# Mutations across one nanobody interface on a PfkB family kinase

The surface that this nanobody covers on its target, a PfkB family carbohydrate kinase from Bacillota, is largely greasy. One side is a helix carrying Ile113, Phe116, Phe117, Leu120 and Asp121. The other is a run of strand from Asn134 to Leu141, with Val129 and Leu131 on a neighboring strand. Leu7, Phe58 and Val108 add to the hydrophobic character, while Ser110, Asp121 and Glu140 offer polar or charged partners. The structures and the outcomes described here are all computed; none was measured in an assay.

Target sequence: MYYTITLNPAVDMLTKASNFSLGKLNRTQEAKYVVGGKGINISILLNNIGEKTKALGFVAGFTGYFIKSELDKLDIEHDFVETLGTTRINMKLTTDTETEINGQSSDVNSENISEFFEKLDVLTTEDVVFLSGNVIAGMEL

Starting nanobody sequence: QVQLVESGGGLVQAGGSLRLSCAASGSDLSKNIVGWYRQAPGKQRELVAAILSRRRRIYADSVKGRFTLSRDNAKNTVYLQMNSLKPEDTAVYYCNVKLLDDYWGQGTQVTVSS

In silico complex, binder last:
Amino acid sequence: MYYTITLNPAVDMLTKASNFSLGKLNRTQEAKYVVGGKGINISILLNNIGEKTKALGFVAGFTGYFIKSELDKLDIEHDFVETLGTTRINMKLTTDTETEINGQSSDVNSENISEFFEKLDVLTTEDVVFLSGNVIAGMEL
Amino acid sequence: QVQLVESGGGLVQAGGSLRLSCAASGSDLSKNIVGWYRQAPGKQRELVAAILSRRRRIYADSVKGRFTLSRDNAKNTVYLQMNSLKPEDTAVYYCNVKLLDDYWGQGTQVTVSS
Repeated sequence: MYYTITLNPAVDMLTKASNFSLGKLNRTQEAKYVVGGKGINISILLNNIGEKTKALGFVAGFTGYFIKSELDKLDIEHDFVETLGTTRINMKLTTDTETEINGQSSDVNSENISEFFEKLDVLTTEDVVFLSGNVIAGMEL
Repeated sequence: QVQLVESGGGLVQAGGSLRLSCAASGSDLSKNIVGWYRQAPGKQRELVAAILSRRRRIYADSVKGRFTLSRDNAKNTVYLQMNSLKPEDTAVYYCNVKLLDDYWGQGTQVTVSS
């Protein structure tokens, strides 16, 4: 089974503005919100080619719920650890150039870490793991 | 401040062994995913092995059965025992932590001669 690990997911806010002016009110076109994170993007790719996958990692708050809801719409299994706070939003603003404004990652505590490691304990030598976009196969005890 | 210091690299003949160490300060290795990566000249950096949890370790197919991870929590240090070394194992080896931190060491050179 394919597992993907996204330690620091995000909701990407993609938006456009013409005539952007620093320090002034700017108005954007309607924003598009998409799930961000290398591991989650791999889950989506694997699902598109018919492979069974499960997404692991940390999510929090309303943006965390958005991530889970979007994966549910795609029928992608997930088992995220819920943390305090709010999963970050990363803005990509397109004008005549591109500007990225990344939110700060939520903190994880010792209980969150322990819960996450327990979820990793179910992995076997039959599983394939993606960590930070790298393919890792096999597990040893 | 997180610091990762790799050591134990060097020159060894094919079939030989080396043990790499990654000693950490400012980061608790037991609360992070700890990985060893390598980069050969002209190649992309690739994952070699990682400690995913207390009991779960993973290895690239090219090193399974030859390389072994271990951890000494008292010394906040992770080791990579590399046995049956081959010339294709020649690379700079980097220690990495992920989870609470995202930090790389400076790397240690491993050179395996024919």

Residues are numbered sequentially along each chain, not by an antibody scheme. In the starting model, the nanobody's Lys31 and Ile33 (CDR1), Leu47 (framework), Ser53, Arg56 and Ile58 (CDR2), and Lys98, Leu99 and Leu100 (CDR3) made the main contacts. Each mutant below was compared with the parent, meaning the best design up to that point.

1. The K31L/I58A mutant paired a change in CDR1 with one in CDR2, and it was computed to be favorable. In the parent, Lys31 hydrogen-bonded to the target's Ser110 and lay against Ile113, while Ile58 sat on Ile136 and Met139. Leu31 had only light contact with Ile113 and Phe117, and Ala58 kept Ile136 alone. Leu47 gained Asn134, but Leu100 lost Val108. On balance contacts were lost, so they do not explain the gain, and the two mutations cannot be separated. Both were carried forward in the new parent.

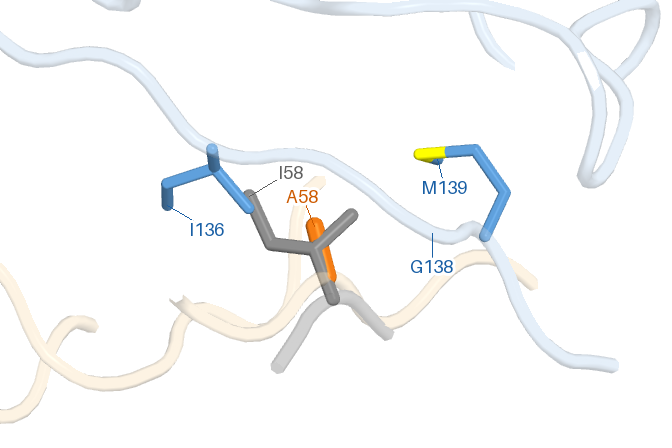
Close-up of I58A, with the old side chain in gray, the new one in orange and the target's Ile136, Gly138 and Met139 in blue. In every panel, a dashed line is a polar contact in that particular model; only those that persist from model to model count as bonds in the text.

2. The L52P mutant changed a CDR2 residue that rested on the target's Met139, and the result was a predicted loss. Pro52 gave up Met139 for slight contact with Phe117 and Leu120. Elsewhere, Tyr59 lost Glu140 and Leu99 lost Phe116 and Phe117, although Ile33 and Arg54 both picked up Phe117. Proline is smaller and more rigid than leucine, which probably made it a poor replacement here. The parent was kept.

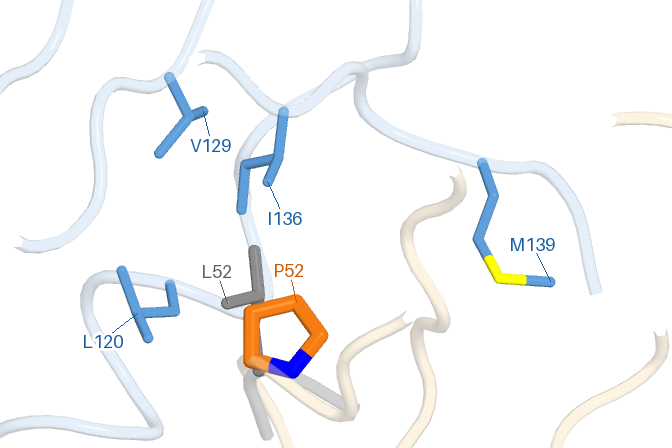
Close-up of L52P, with the target's Leu120, Val129, Ile136 and Met139.

3. With L31I/L52R, a subtle change of shape in CDR1 was joined to a new positive charge in CDR2. This mutant was computed to be strongly unfavorable, and the model could not place it reliably on the target, so there were no new contacts to interpret. Leu52 had been lying on Met139, and a charged arginine was probably ill suited to that greasy spot. The pairing with L31I leaves the blame unproven, and the parent stood.

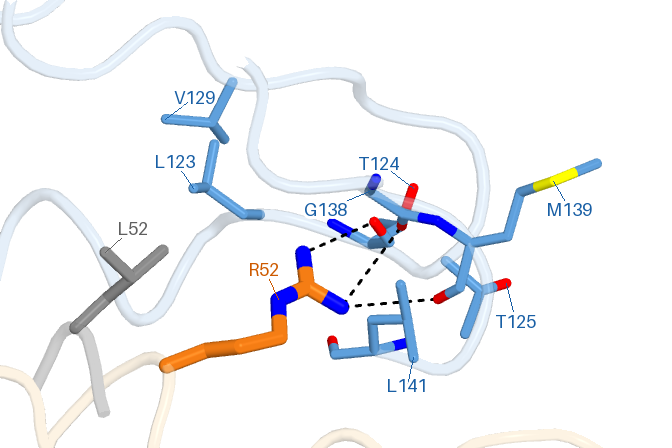
Close-up of L52R, with the target's Leu123, Thr124, Thr125, Val129, Gly138, Met139 and Leu141.

4. The Y59W/L99Y mutant altered the end of CDR2 and the middle of CDR3; it brought a large predicted loss. In the parent, the backbone of Tyr59 paired with that of the target's Ala137 while its side chain lay on Glu140. Leu99 was surrounded by Phe58, Ile113, Phe116 and Phe117. No trustworthy placement came out of the modeling for the mutant. The larger, more polar tyrosine may not have suited Leu99's hydrophobic site, but tryptophan at 59 could equally have been at fault. Neither mutation was kept.

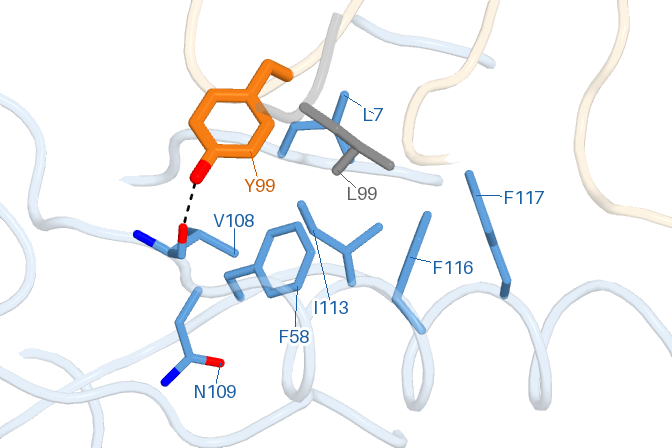
Close-up of L99Y, with the target's Leu7, Phe58, Val108, Asn109, Ile113, Phe116 and Phe117.

5. R57K, a conservative change in CDR2, was computed to be neutral. Residue 57 met the target through a backbone-to-backbone hydrogen bond with Glu140, and that bond was present with either side chain. Since lysine keeps the positive charge and the contact did not involve the side chain, the small effect seems reasonable. The parent stayed as it was.

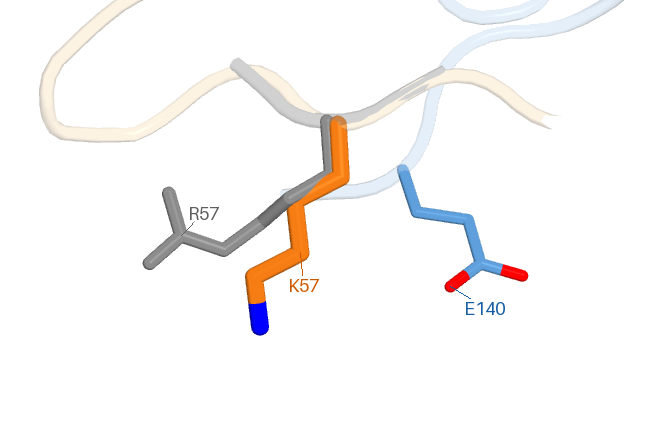
Close-up of R57K, with the target's Glu140.

6. The neighboring R56K mutant was also predicted to match its parent. The side chain of Arg56 hydrogen-bonded to the backbone of the target's Asp121 and Leu123 and lay against Asp121, Met139 and Leu141. Lys56 reproduced every one of those contacts. A positive charge beside the acidic Asp121 was probably what mattered, and both residues supply it. Arginine was retained.

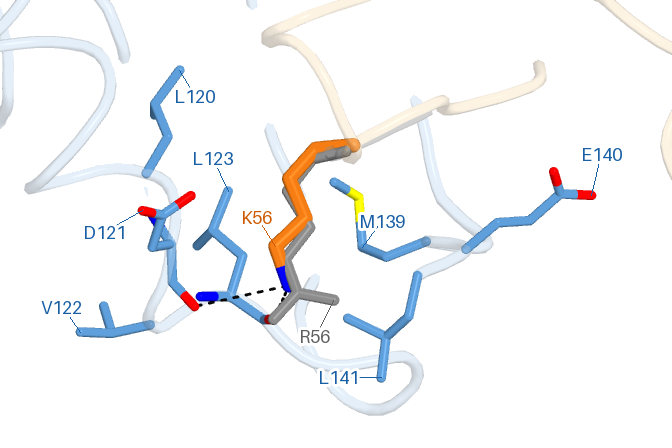
Close-up of R56K, with the target's Leu120, Asp121, Val122, Leu123, Met139, Glu140 and Leu141.

7. For R54L/L99I, the computed outcome was strongly unfavorable. Arg54 had no steady partner on the target, and neither did Leu54. Ile99 held on to Phe58, Ile113, Phe116 and Phe117 and even added Leu7 and Val108, while Ile33 gained Phe116. These contacts do not account for the loss, and the pair does not show which mutation caused it. The parent remained in place.

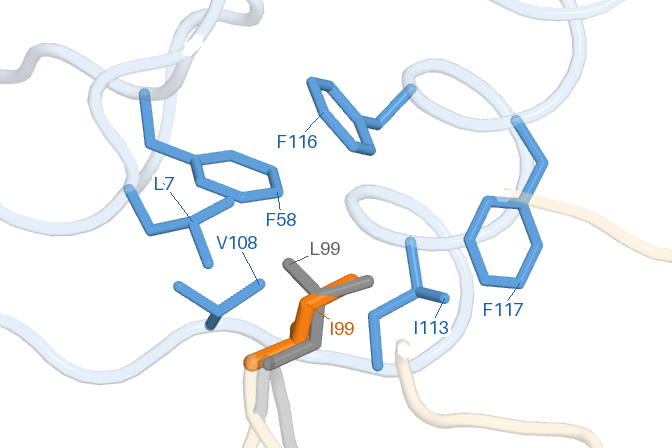
Close-up of L99I, with the target's Leu7, Phe58, Val108, Ile113, Phe116 and Phe117.

8. A58G removed the last side-chain carbon at position 58 in CDR2, a predicted gain from a single mutation. Ala58 had packed against the target's Ile136; Gly58 only grazed the stretch from Ile136 to Met139. Around it, the backbone of Leu47 gained a hydrogen bond to Asn134, Leu52 reached Ile136, and the side chain of Arg56 bonded to the backbone of Met139. The smaller residue may have let its neighbors settle closer to the strand. Gly58 entered the new parent.

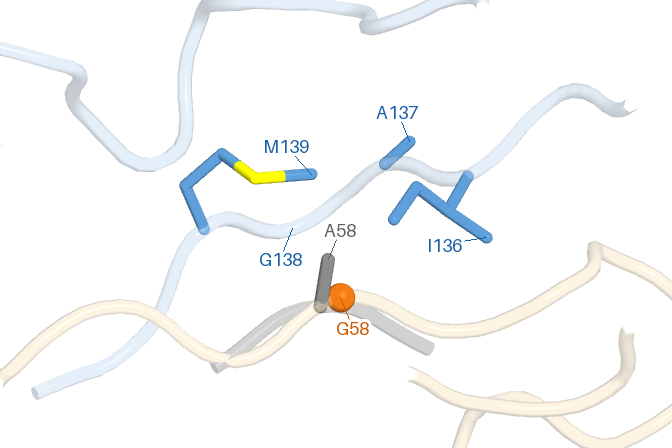
Close-up of A58G, with the target's Ile136, Ala137, Gly138 and Met139.

9. G58N put a larger, polar side chain at that same position and was computed to be strongly unfavorable. Asn58 packed on the target's Ala137, but the whole nanobody shifted. Ile33 exchanged Leu7 and Leu131 for Phe117, and Leu47 also lost Leu131, while Lys98 gained it. The added bulk probably forced this displacement. Glycine was kept.

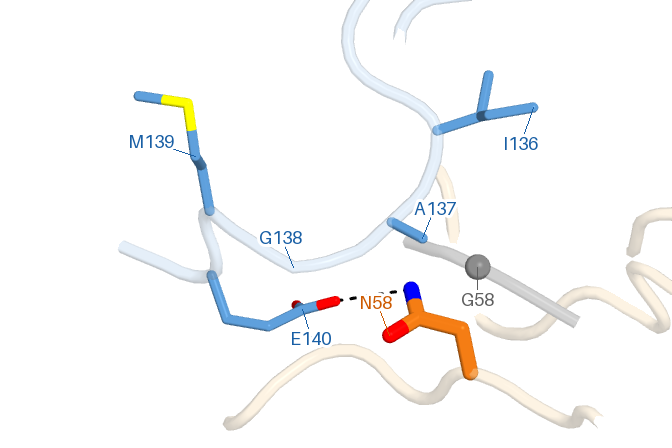
Close-up of G58N, with the target's Ile136, Ala137, Gly138, Met139 and Glu140.

10. The G58S/Y59W mutant changed two adjacent CDR2 residues, with a large predicted loss. Ser58 still skimmed Ile136, Ala137 and Gly138, but Trp59 lost the backbone hydrogen bond with Ala137. Leu47 lost Leu131 and its bond to Asn134, and Leu52 lost Val129. New contacts between Arg55 and Asp121 did not make up for this. Extra bulk next to the strand may have disturbed the pairing, though the two contributions cannot be told apart. The parent was unchanged.

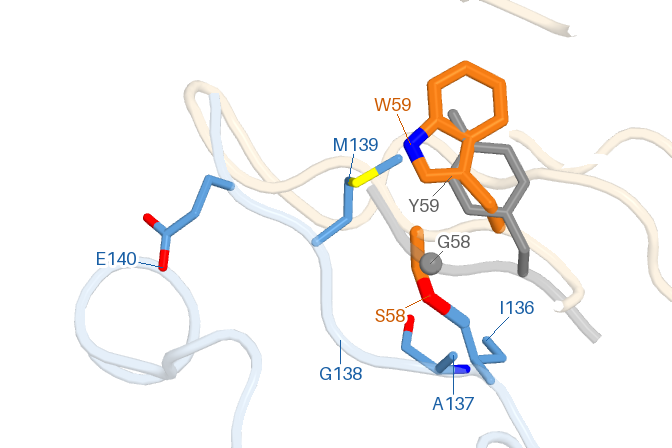
Close-up of G58S and Y59W, with the target's Ile136, Ala137, Gly138, Met139 and Glu140.

11. R54P/R57I replaced two of the four consecutive arginines in CDR2, and a large predicted gain followed. Arg54 had made only slight contact with the target's Asp121, whereas Pro54 packed on Phe117. Ile57 kept the backbone pairing with Glu140. Arg56 gained a side-chain hydrogen bond to the backbone of Leu120 but lost its contacts with Met139, and Ser53 lost its bond to Asp121. Greasy proline against an aromatic ring is a plausible source of the benefit, but R57I may have contributed. Both mutations joined the parent.

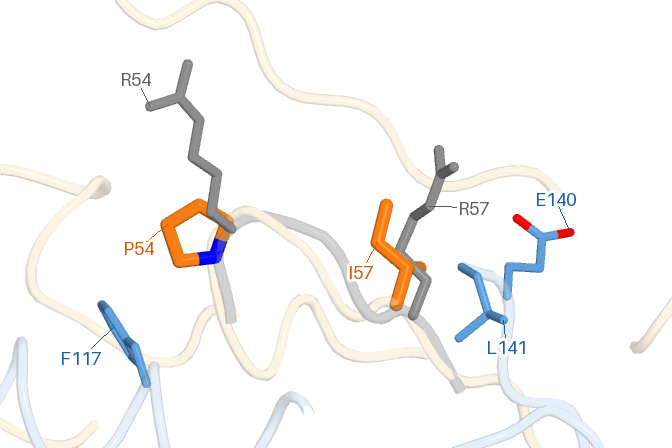
Close-up of R54P and R57I, with the target's Phe117, Glu140 and Leu141.

12. L31F, in CDR1, was computed to be neutral. Leu31 packed on the target's Ile113; Phe31 did the same and added Ser110, while Leu99 gained Leu7 and Phe116. One hydrophobic side chain had replaced another, which fits the absence of a clear change despite the extra contacts. Leucine stayed.

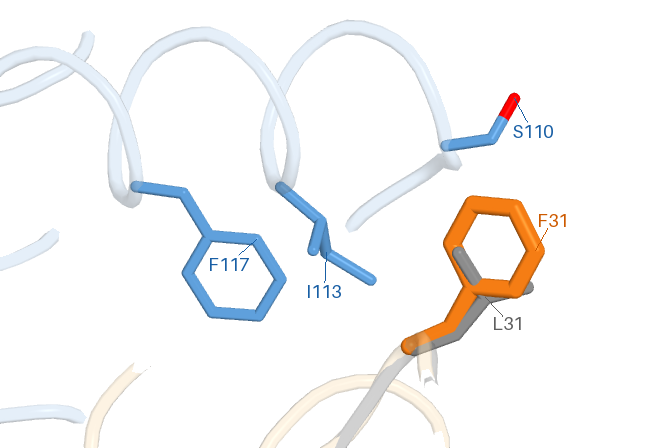
Close-up of L31F, with the target's Ser110, Ile113 and Phe117.

13. G58Y returned to the glycine in CDR2 with a large aromatic residue and was predicted to be strongly unfavorable. Tyr58 packed on the target's Ile136, and Leu31 and Leu99 made some new contacts. Against that, Ile33 lost Leu7, and Leu47 lost both Leu131 and its backbone bond to Asn134. The likely reason is size, with the tyrosine crowding its neighbors away from the strands. The parent kept Gly58.

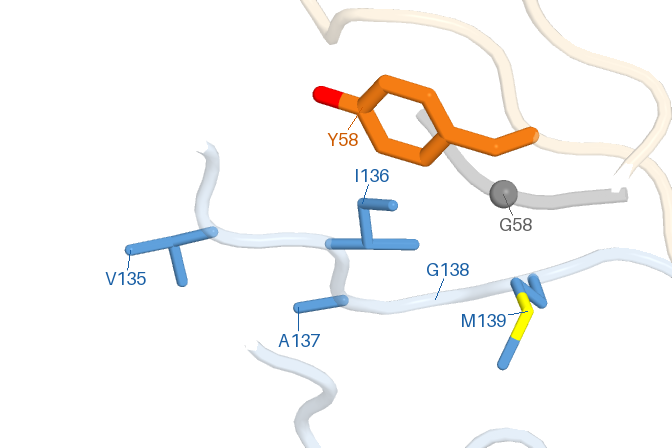
Close-up of G58Y, with the target's Val135, Ile136, Ala137, Gly138 and Met139.

14. K98F, in CDR3, gave a predicted loss. Lys98 packed on the target's Leu7, and Phe98 did too. The only other recorded difference was that Leu31 no longer packed on Ile113. That is a thin basis for the result, which the contacts leave largely unexplained. Lysine was retained.

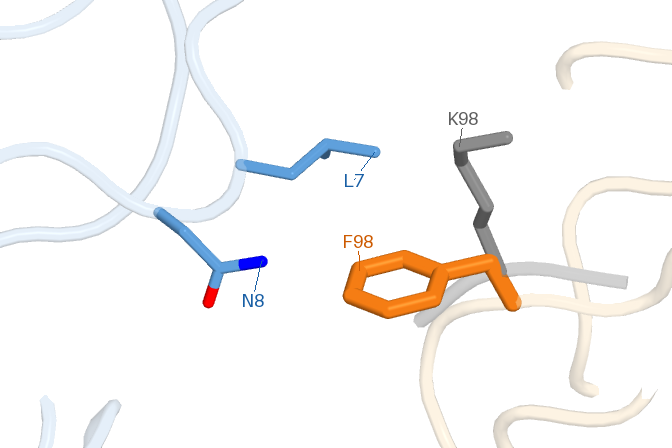
Close-up of K98F, with the target's Leu7 and Asn8.

15. The L31E/L100E mutant placed a negative charge in CDR1 and another in CDR3; it was computed to be strongly unfavorable. Both leucines had packed on the target's Ile113. With glutamates in their place, no dependable arrangement on the target was found. Charged side chains are poor company for an isoleucine, a likely reason for the failure, although the pair does not reveal each one's share. The parent survived intact.

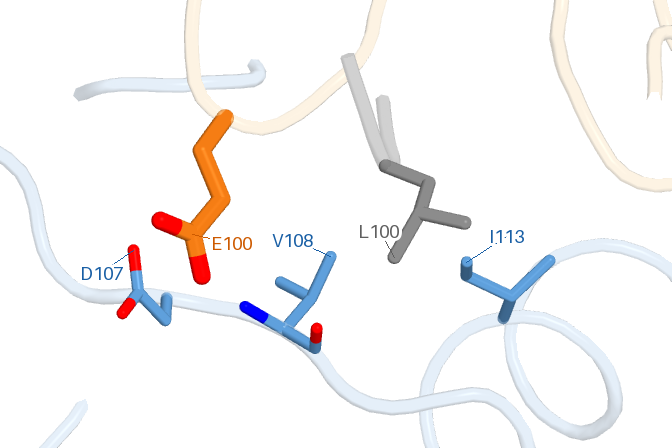
Close-up of L100E, laid onto the earlier design's pose, with the target's Asp107, Val108 and Ile113.

16. L31Y/Y59F moved a hydroxyl group into CDR1 and took one out of CDR2, with no clear predicted gain or loss. Tyr31 kept the target's Ile113 and added Ser110. Phe59 preserved the backbone bond with Ala137 but lost Glu140, and Arg56 lost Leu141. Both positions stayed aromatic or hydrophobic, which may be why the pair was tolerated, though opposing effects could have canceled. Neither mutation was adopted.

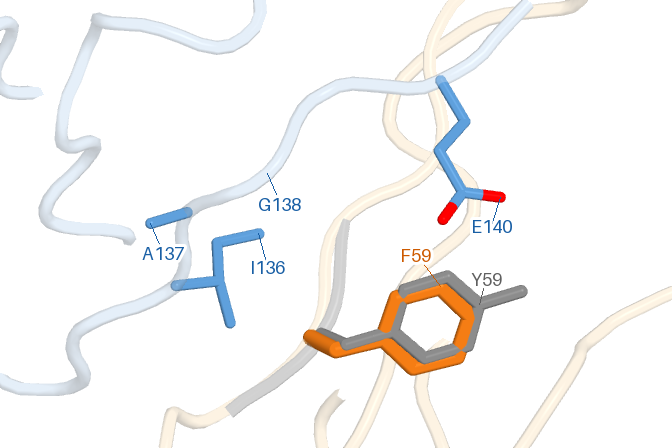
Close-up of Y59F, with the target's Ile136, Ala137, Gly138 and Glu140.

The best design overall was therefore the parent that emerged from R54P/R57I. It carried K31L, R54P, R57I and I58G relative to the start, and was computed to be far more favorable than the starting nanobody.

Final nanobody sequence: QVQLVESGGGLVQAGGSLRLSCAASGSDLSLNIVGWYRQAPGKQRELVAAILSPRRIGYADSVKGRFTLSRDNAKNTVYLQMNSLKPEDTAVYYCNVKLLDDYWGQGTQVTVSS

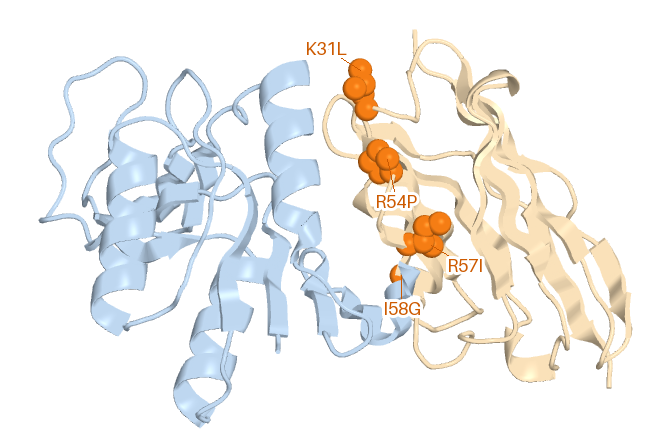
The whole final complex, with the target in pale blue, the nanobody in pale orange and the side chains that differ from the start as orange spheres.

Taken together, the predictions favored a nanobody that lays hydrophobic side chains on the target's helix and keeps CDR2 close to its strand. Near Ile113, leucine or phenylalanine served at position 31, and tyrosine was tolerated alongside Y59F; glutamates at 31 and 100 together were strongly disfavored. Leu99 filled the site formed by Phe58, Ile113 and Phe117, and both mutants that changed it lost heavily, though always with a second mutation. Leu52 also looked worth keeping: proline alone was worse, and arginine failed in a pair.

Position 58 gave the clearest lesson. Glycine beat alanine, while asparagine and tyrosine each caused large predicted losses, so side chains there are best avoided. Beside it, the backbone pairing of residues 57 and 59 with Glu140 and Ala137 deserves protection. Position 57 accepted lysine, and isoleucine was part of a favorable pair; tryptophan at 59 appeared only in losing pairs.

Near Asp121, a positive charge at position 56 suited the site, as arginine or lysine, and Arg55 formed a salt bridge in the final model. Pro54 on Phe117 is a promising contact, though its benefit was never separated from that of Ile57. Lys98 was preferred to phenylalanine, for reasons the contacts do not show. Ile33 and Leu47 touched the target's hydrophobic strand residues but were never varied, so their importance remains an inference.